# Designing a minibinder for CAP-binding protein complex interacting protein 1

The target is human CAP-binding protein complex interacting protein 1, isoform a.

Target sequence: GPHMATADRDILARLHKAVTSHYHAITQEFENFDTMKTNTISREEFRAICNRRVQILTDEQFDRLWNEMPVNAKGRLKYPDFLSRFSSETAATPMATGDSAVAQR

Starting binder: MTERQERLKARFRRIYRELYAEESYRPDVFEAFLIARIKQKKAAFKIALKLGVSPDDFNEVTESLAKELVKEHEEEARRLAAAA

The two are predicted to dock like this:
Amino acid sequence: GPHMATADRDILARLHKAVTSHYHAITQEFENFDTMKTNTISREEFRAICNRRVQILTDEQFDRLWNEMPVNAKGRLKYPDFLSRFSSETAATPMATGDSAVAQR
Amino acid sequence: MTERQERLKARFRRIYRELYAEESYRPDVFEAFLIARIKQKKAAFKIALKLGVSPDDFNEVTESLAKELVKEHEEEARRLAAAA
Repeated sequence: GPHMATADRDILARLHKAVTSHYHAITQEFENFDTMKTNTISREEFRAICNRRVQILTDEQFDRLWNEMPVNAKGRLKYPDFLSRFSSETAATPMATGDSAVAQR
Repeated sequence: MTERQERLKARFRRIYRELYAEESYRPDVFEAFLIARIKQKKAAFKIALKLGVSPDDFNEVTESLAKELVKEHEEEARRLAAAA
């Protein structure tokens, strides 16, 4: 039904579509933010990308999204891990990707 | 964090704030957070290399100051729009 949990699924699906449709542009945006080449960007930088590529998110929507992201101990997004997870067929196929390179997907 | 690292971080923060102030009157820095953030970090990178600021300290300082500076720019833009 249309309770708060379903909003998170819609946002995740839109994020997967944005990443698969605009992979190189989003990668470039991440790399532009990552001046020191730490393979990380800040929470606010990620939120800005989400707002431009997906939709303007409320604080609650973004907080729930952020809690599912590959974040390091300093609270920064490990964006190569994010890109790997969201740029593959993972969003278009259920959970059977990455770990099994079998042709089922 | 050593006392030397804290002094270096504080010096970098002061220099970065002064650099940002010089660019605050360019119209293109007020259009989007992404553009302003990237521009600010590129200018700060050269200073960070000169000072030997660690990547972690660079990220910490630029992140915290960017929040402050974007807020200041948004307030300034509102004041200028209201004055017109």

All structures and binding effects here are computed, not measured.

## Binder helices 2 and 3

Q: Would swapping the starting binder for its D56G variant improve binding?

A: No, a predicted setback. Glycine removes an acidic side chain from helix 3 and may loosen the helix. Neither design is reliably placed on the target, so contacts cannot explain the result.

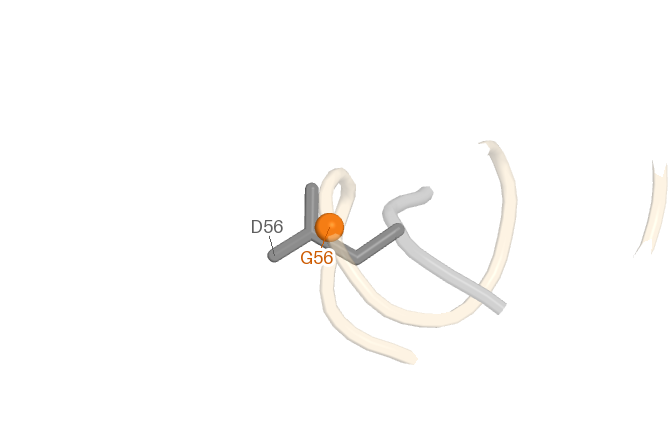
D56G, with the old binder overlaid on the new pose and no target residue near enough to draw; close-ups show old side chains gray, new ones orange and target residues blue. These views use one predicted model apiece and draw its polar contacts as dashes; the discussion ignores those that don't recur across predictions.

Q: Is P55Q positive, negative or null for affinity?

A: Negative, by prediction. A flexible, polar side chain replaces the rigid proline in helix 3. The binding position remains uncertain, and so does the cause.

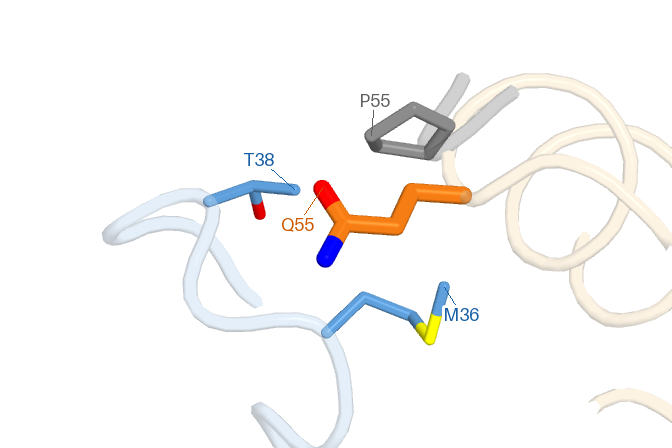
P55Q with target M36 and T38.

Q: In which direction does F58L push binding?

A: Downward, in the model. Leucine keeps this helix 3 site hydrophobic but gives up the aromatic ring. There are no dependable contacts to compare.

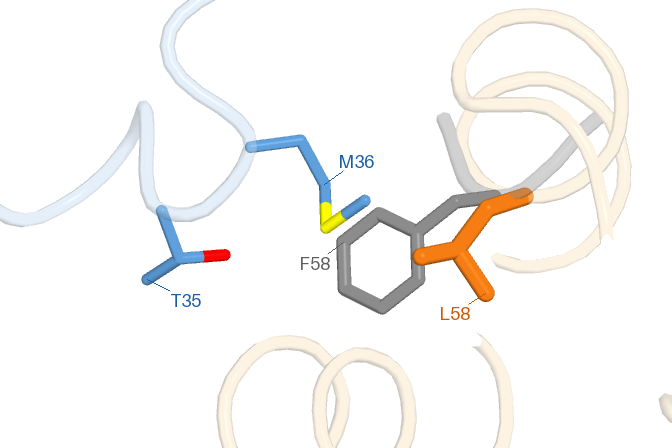
F58L with target T35 and M36.

Q: Is K41R likely to hurt the interaction?

A: Yes, it is predicted to. Arginine preserves the positive charge on helix 2, but the binder still finds no settled position, leaving the loss unexplained.

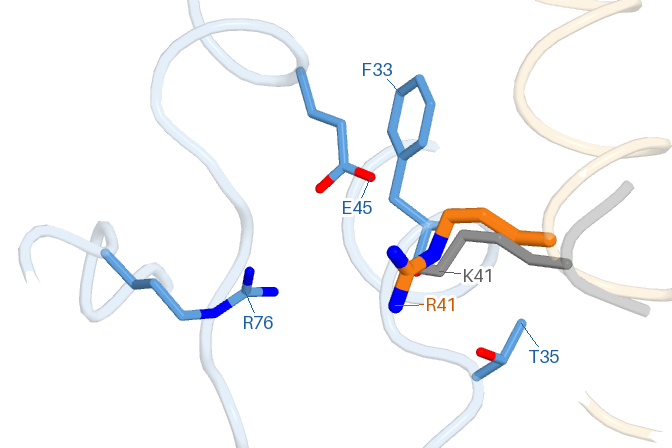
K41R with target F33, T35, E45 and R76.

Q: Is L34V+K41F better, worse or a tie?

A: Worse, as modelled. The pair shortens one hydrophobic side chain on helix 2 and replaces a charge with a ring. Placement stays doubtful, and neither mutation can be blamed alone.

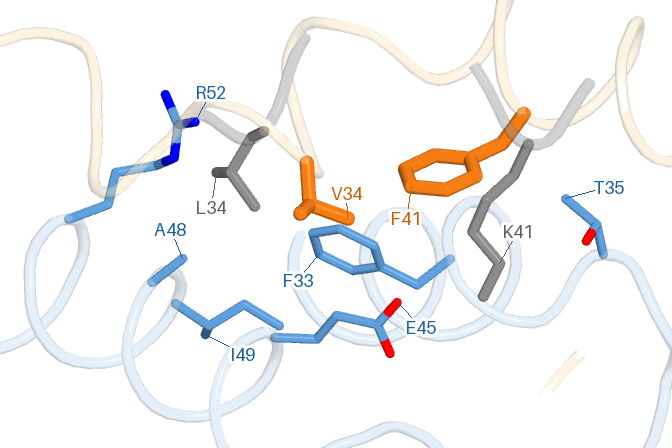
L34V+K41F with target F33, T35, E45, A48, I49 and R52.

Q: Does F45H weaken the binder's hold?

A: No, the predicted hold becomes far firmer. The binder now takes a well-defined position, with H45 on helix 2 resting against target loop residues T35 and M36. Histidine keeps a flat ring but adds polar nitrogens, which plausibly suits a threonine beside a methionine. This design becomes the current lead.

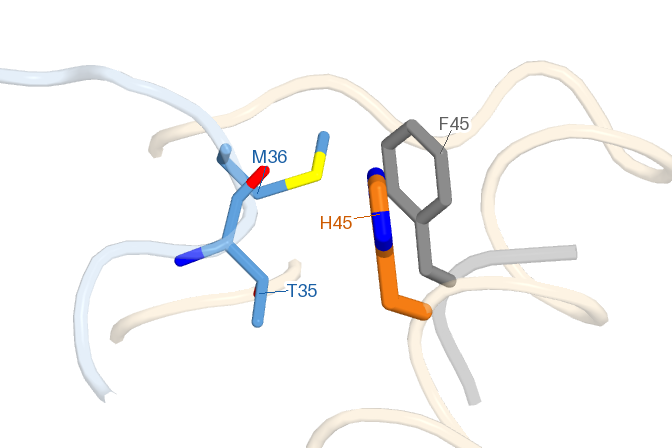
F45H with target T35 and M36.

## Opposite target F33, M36 and E44

Q: Would swapping the current lead for its L34T+P55H variant improve binding?

A: No, a large predicted setback. In the lead, binder L34 touches target F33 and binder P55 lies against target M36. With both nonpolar side chains made more polar, the model can no longer place the binder reliably. Either mutation, or both, could be responsible.

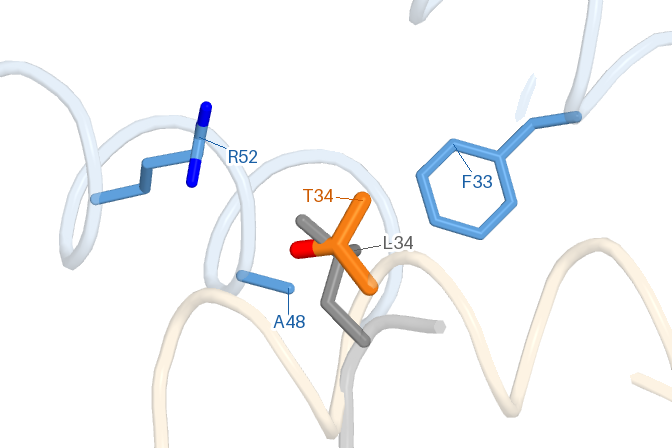
L34T with target F33, A48 and R52.

Q: How does A66G+K67A rate for affinity: positive, negative or null?

A: Positive, by prediction. Neither helix 3 position had a consistent target contact before. Now G66 and A67 graze target E44, and binder V70 settles against it too. Helix 3 may fit more closely here, though the mutations' contributions cannot be separated. Both are carried into the current lead.

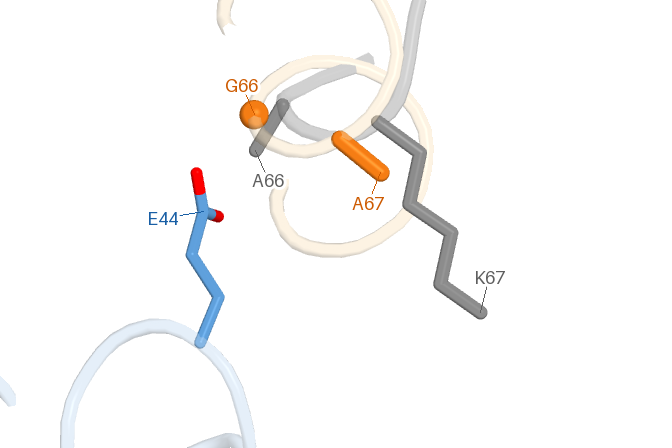
A66G+K67A with target E44.

Q: Which way does R37F move binding?

A: Sharply upward, in the model. Binder R37, on helix 2, touched target F33 and formed a salt bridge with target E44. Phenylalanine gives up that bridge and lies against target F33, E45 and A48. Binder L34 also gains contact with target E29, A48 and I49, while binder N59 loses its hydrogen bond to target T38 and its contact with target R76.

The inference is that snug nonpolar packing on this patch is worth more than the charge pair. R37F joins the current lead.

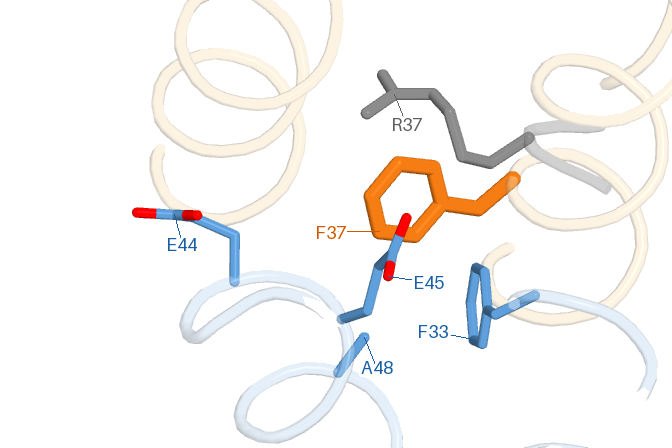
R37F with target F33, E44, E45 and A48.

## Binder positions 34 and 37

Q: Is L34M likely to hurt the interaction?

A: No, the predicted interaction stays about the same. Methionine, also hydrophobic and similar in size, meets the same target residues as leucine: E29, F33, A48, I49 and R52. The binder's own F33 loses contact with target A48 at no evident cost. The lead keeps L34.

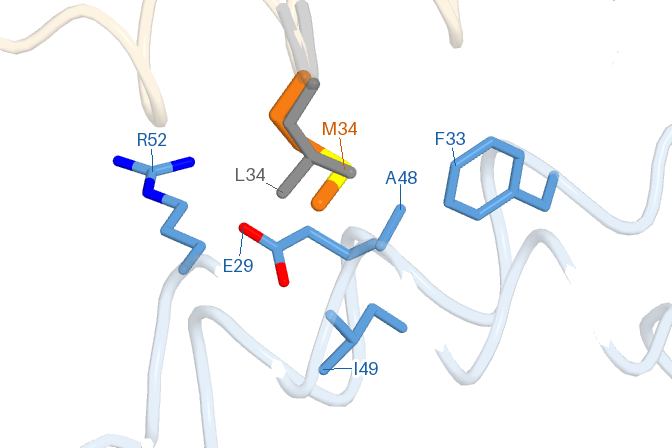
L34M with target E29, F33, A48, I49 and R52.

Q: Does F37W come out better, worse or tied?

A: Tied, as modelled. The larger ring keeps target F33, E45 and A48 and also reaches E44, while binder K41 gains contact with target F33 and T35. However, binder L34 and I38 lose target E29, binder A67 loses target E44, and binder E63 comes near that same acidic residue. Gains and losses appear to cancel, and F37 stays.

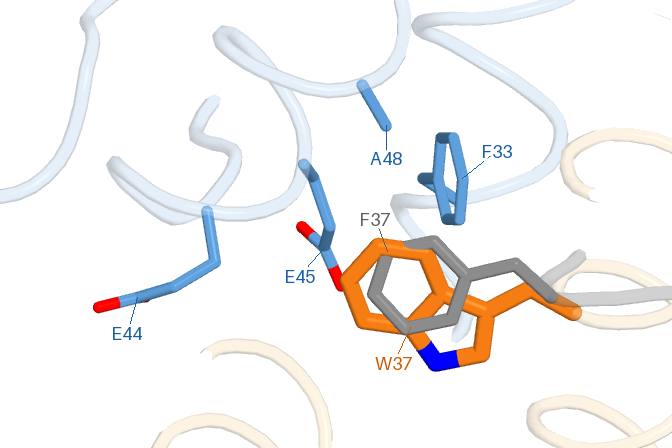
F37W with target F33, E44, E45 and A48.

Q: Does L34S reduce how well the binder holds on?

A: Yes, the predicted hold is greatly reduced. Small, polar serine maintains none of leucine's contacts, and the binder shifts. Binder F30, F37 and I38 lose target R52, A48 and E29, respectively, although binder N59 regains target T38 and R76. Since methionine is tolerated, position 34 seems to need hydrophobic bulk to seat helix 2.

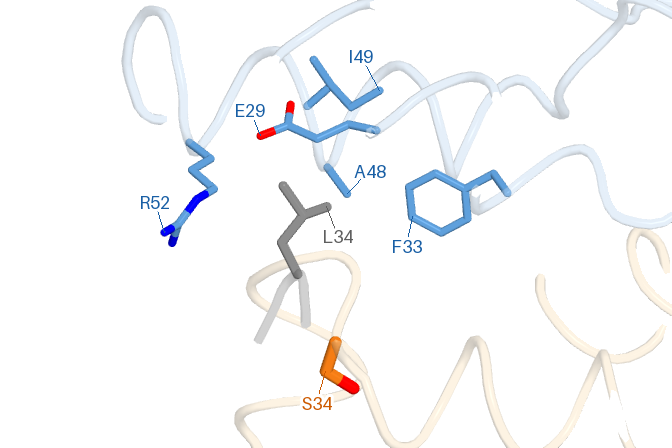
L34S with target E29, F33, A48, I49 and R52.

## Around target N32, T35 and M36

Q: Would H45S+V70E be an improvement on the current lead?

A: No, a large predicted setback. In the lead, binder H45 hydrogen-bonds to target T35 and lies against T35 and M36, while binder V70 touches target E44 and R47. The variant has no reliable placement. Serine may be too short to replace the ring, and glutamate may be repelled by target E44, but this design cannot tell those explanations apart.

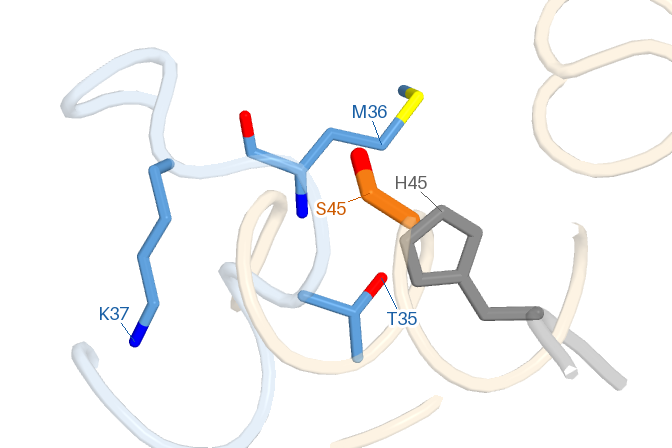
H45S, overlaid on the earlier design's pose, with target T35, M36 and K37.

Q: Is F58D positive, negative or null for affinity?

A: Strongly negative, by prediction. Binder F58 rests against target M36, and with aspartate the binding position becomes uncertain. A short, charged side chain is probably a poor partner for methionine. Leucine also fared worse in the starting binder, so the ring itself may matter.

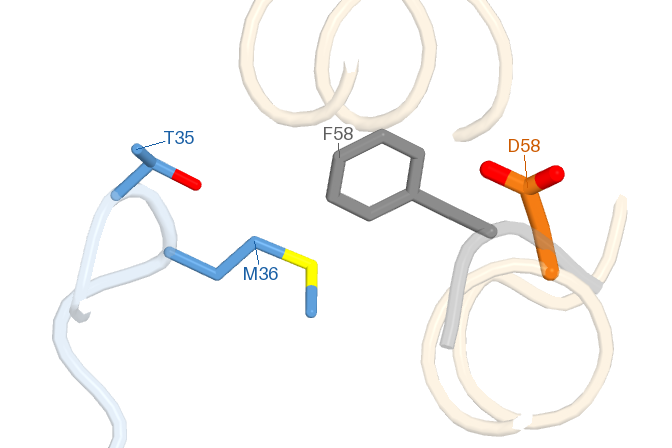
F58D, overlaid on the earlier design's pose, with target T35 and M36.

Q: In which direction does K42F push binding?

A: Steeply downward, in the model. Binder K42, on helix 2, lies along target N32 and hydrogen-bonds to it. Phenylalanine's side chain cannot make that bond, and the binder loses its defined position. This site appears to favor a flexible, polar partner.

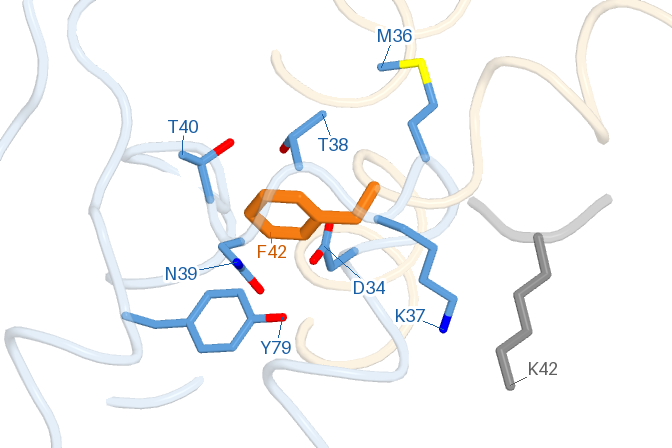
K42F, overlaid on the earlier design's pose, with target residues including D34, M36, K37 and Y79.

## Helix 3 opposite target E44 and R47

Q: Is A67E likely to harm the interaction?

A: No, it is predicted to stay much the same. Glutamate touches target E44, as alanine does. Neighboring acids might be expected to repel, and the contacts do not show why there is no penalty. The lead keeps A67.

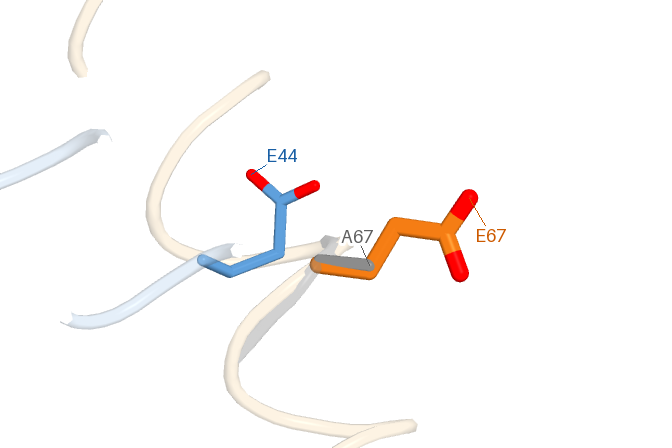
A67E with target E44.

Q: Is E74S better, worse or a tie?

A: A predicted tie. Binder E74 forms a salt bridge with target R47, hydrogen-bonds to N51 and touches I56, but also sits near the target's acidic D59. Serine only brushes target N51, while binder K41 gains contact with target F33. Relief from repulsion may offset the lost bonds. The lead keeps E74.

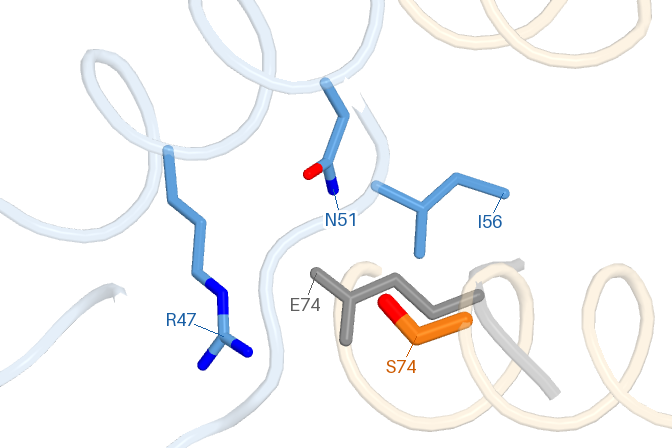
E74S with target R47, N51 and I56.

## What this target wants

The best design overall carries R37F+F45H+A66G+K67A. It is predicted to bind far better than the start, with a confidently modelled interface.

Final binder: MTERQERLKARFRRIYRELYAEESYRPDVFEAFLIAFIKQKKAAHKIALKLGVSPDDFNEVTESLGAELVKEHEEEARRLAAAA

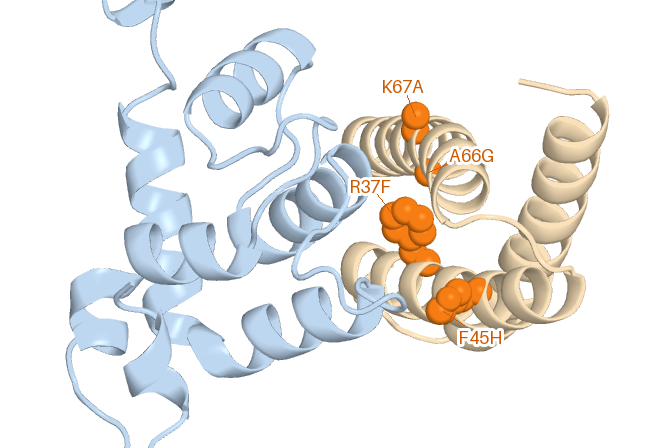
The final complex, with the target pale blue, the binder pale orange and side chains that differ from the start as orange spheres.

The predictions favor hydrophobic side chains on helix 2 against the patch around target F33, A48 and I49: leucine or methionine at binder position 34, and phenylalanine or tryptophan at 37. Farther along, they favor hydrogen bonding, with binder K42 meeting target N32 and binder H45 meeting target T35. Binder H45, P55 and F58 together cover target M36.

On helix 3, G66 and A67 help as a pair, and binder V70 lies against target E44 and R47. Position 67 also accepts glutamate, and position 74 can give up its salt bridge.

The predictions argue against serine at binder position 34, a return to arginine at 37 or phenylalanine at 45, phenylalanine at 42, and aspartate at 58. L34T+P55H and H45S+V70E are also best avoided, though the evidence applies only to the pairs.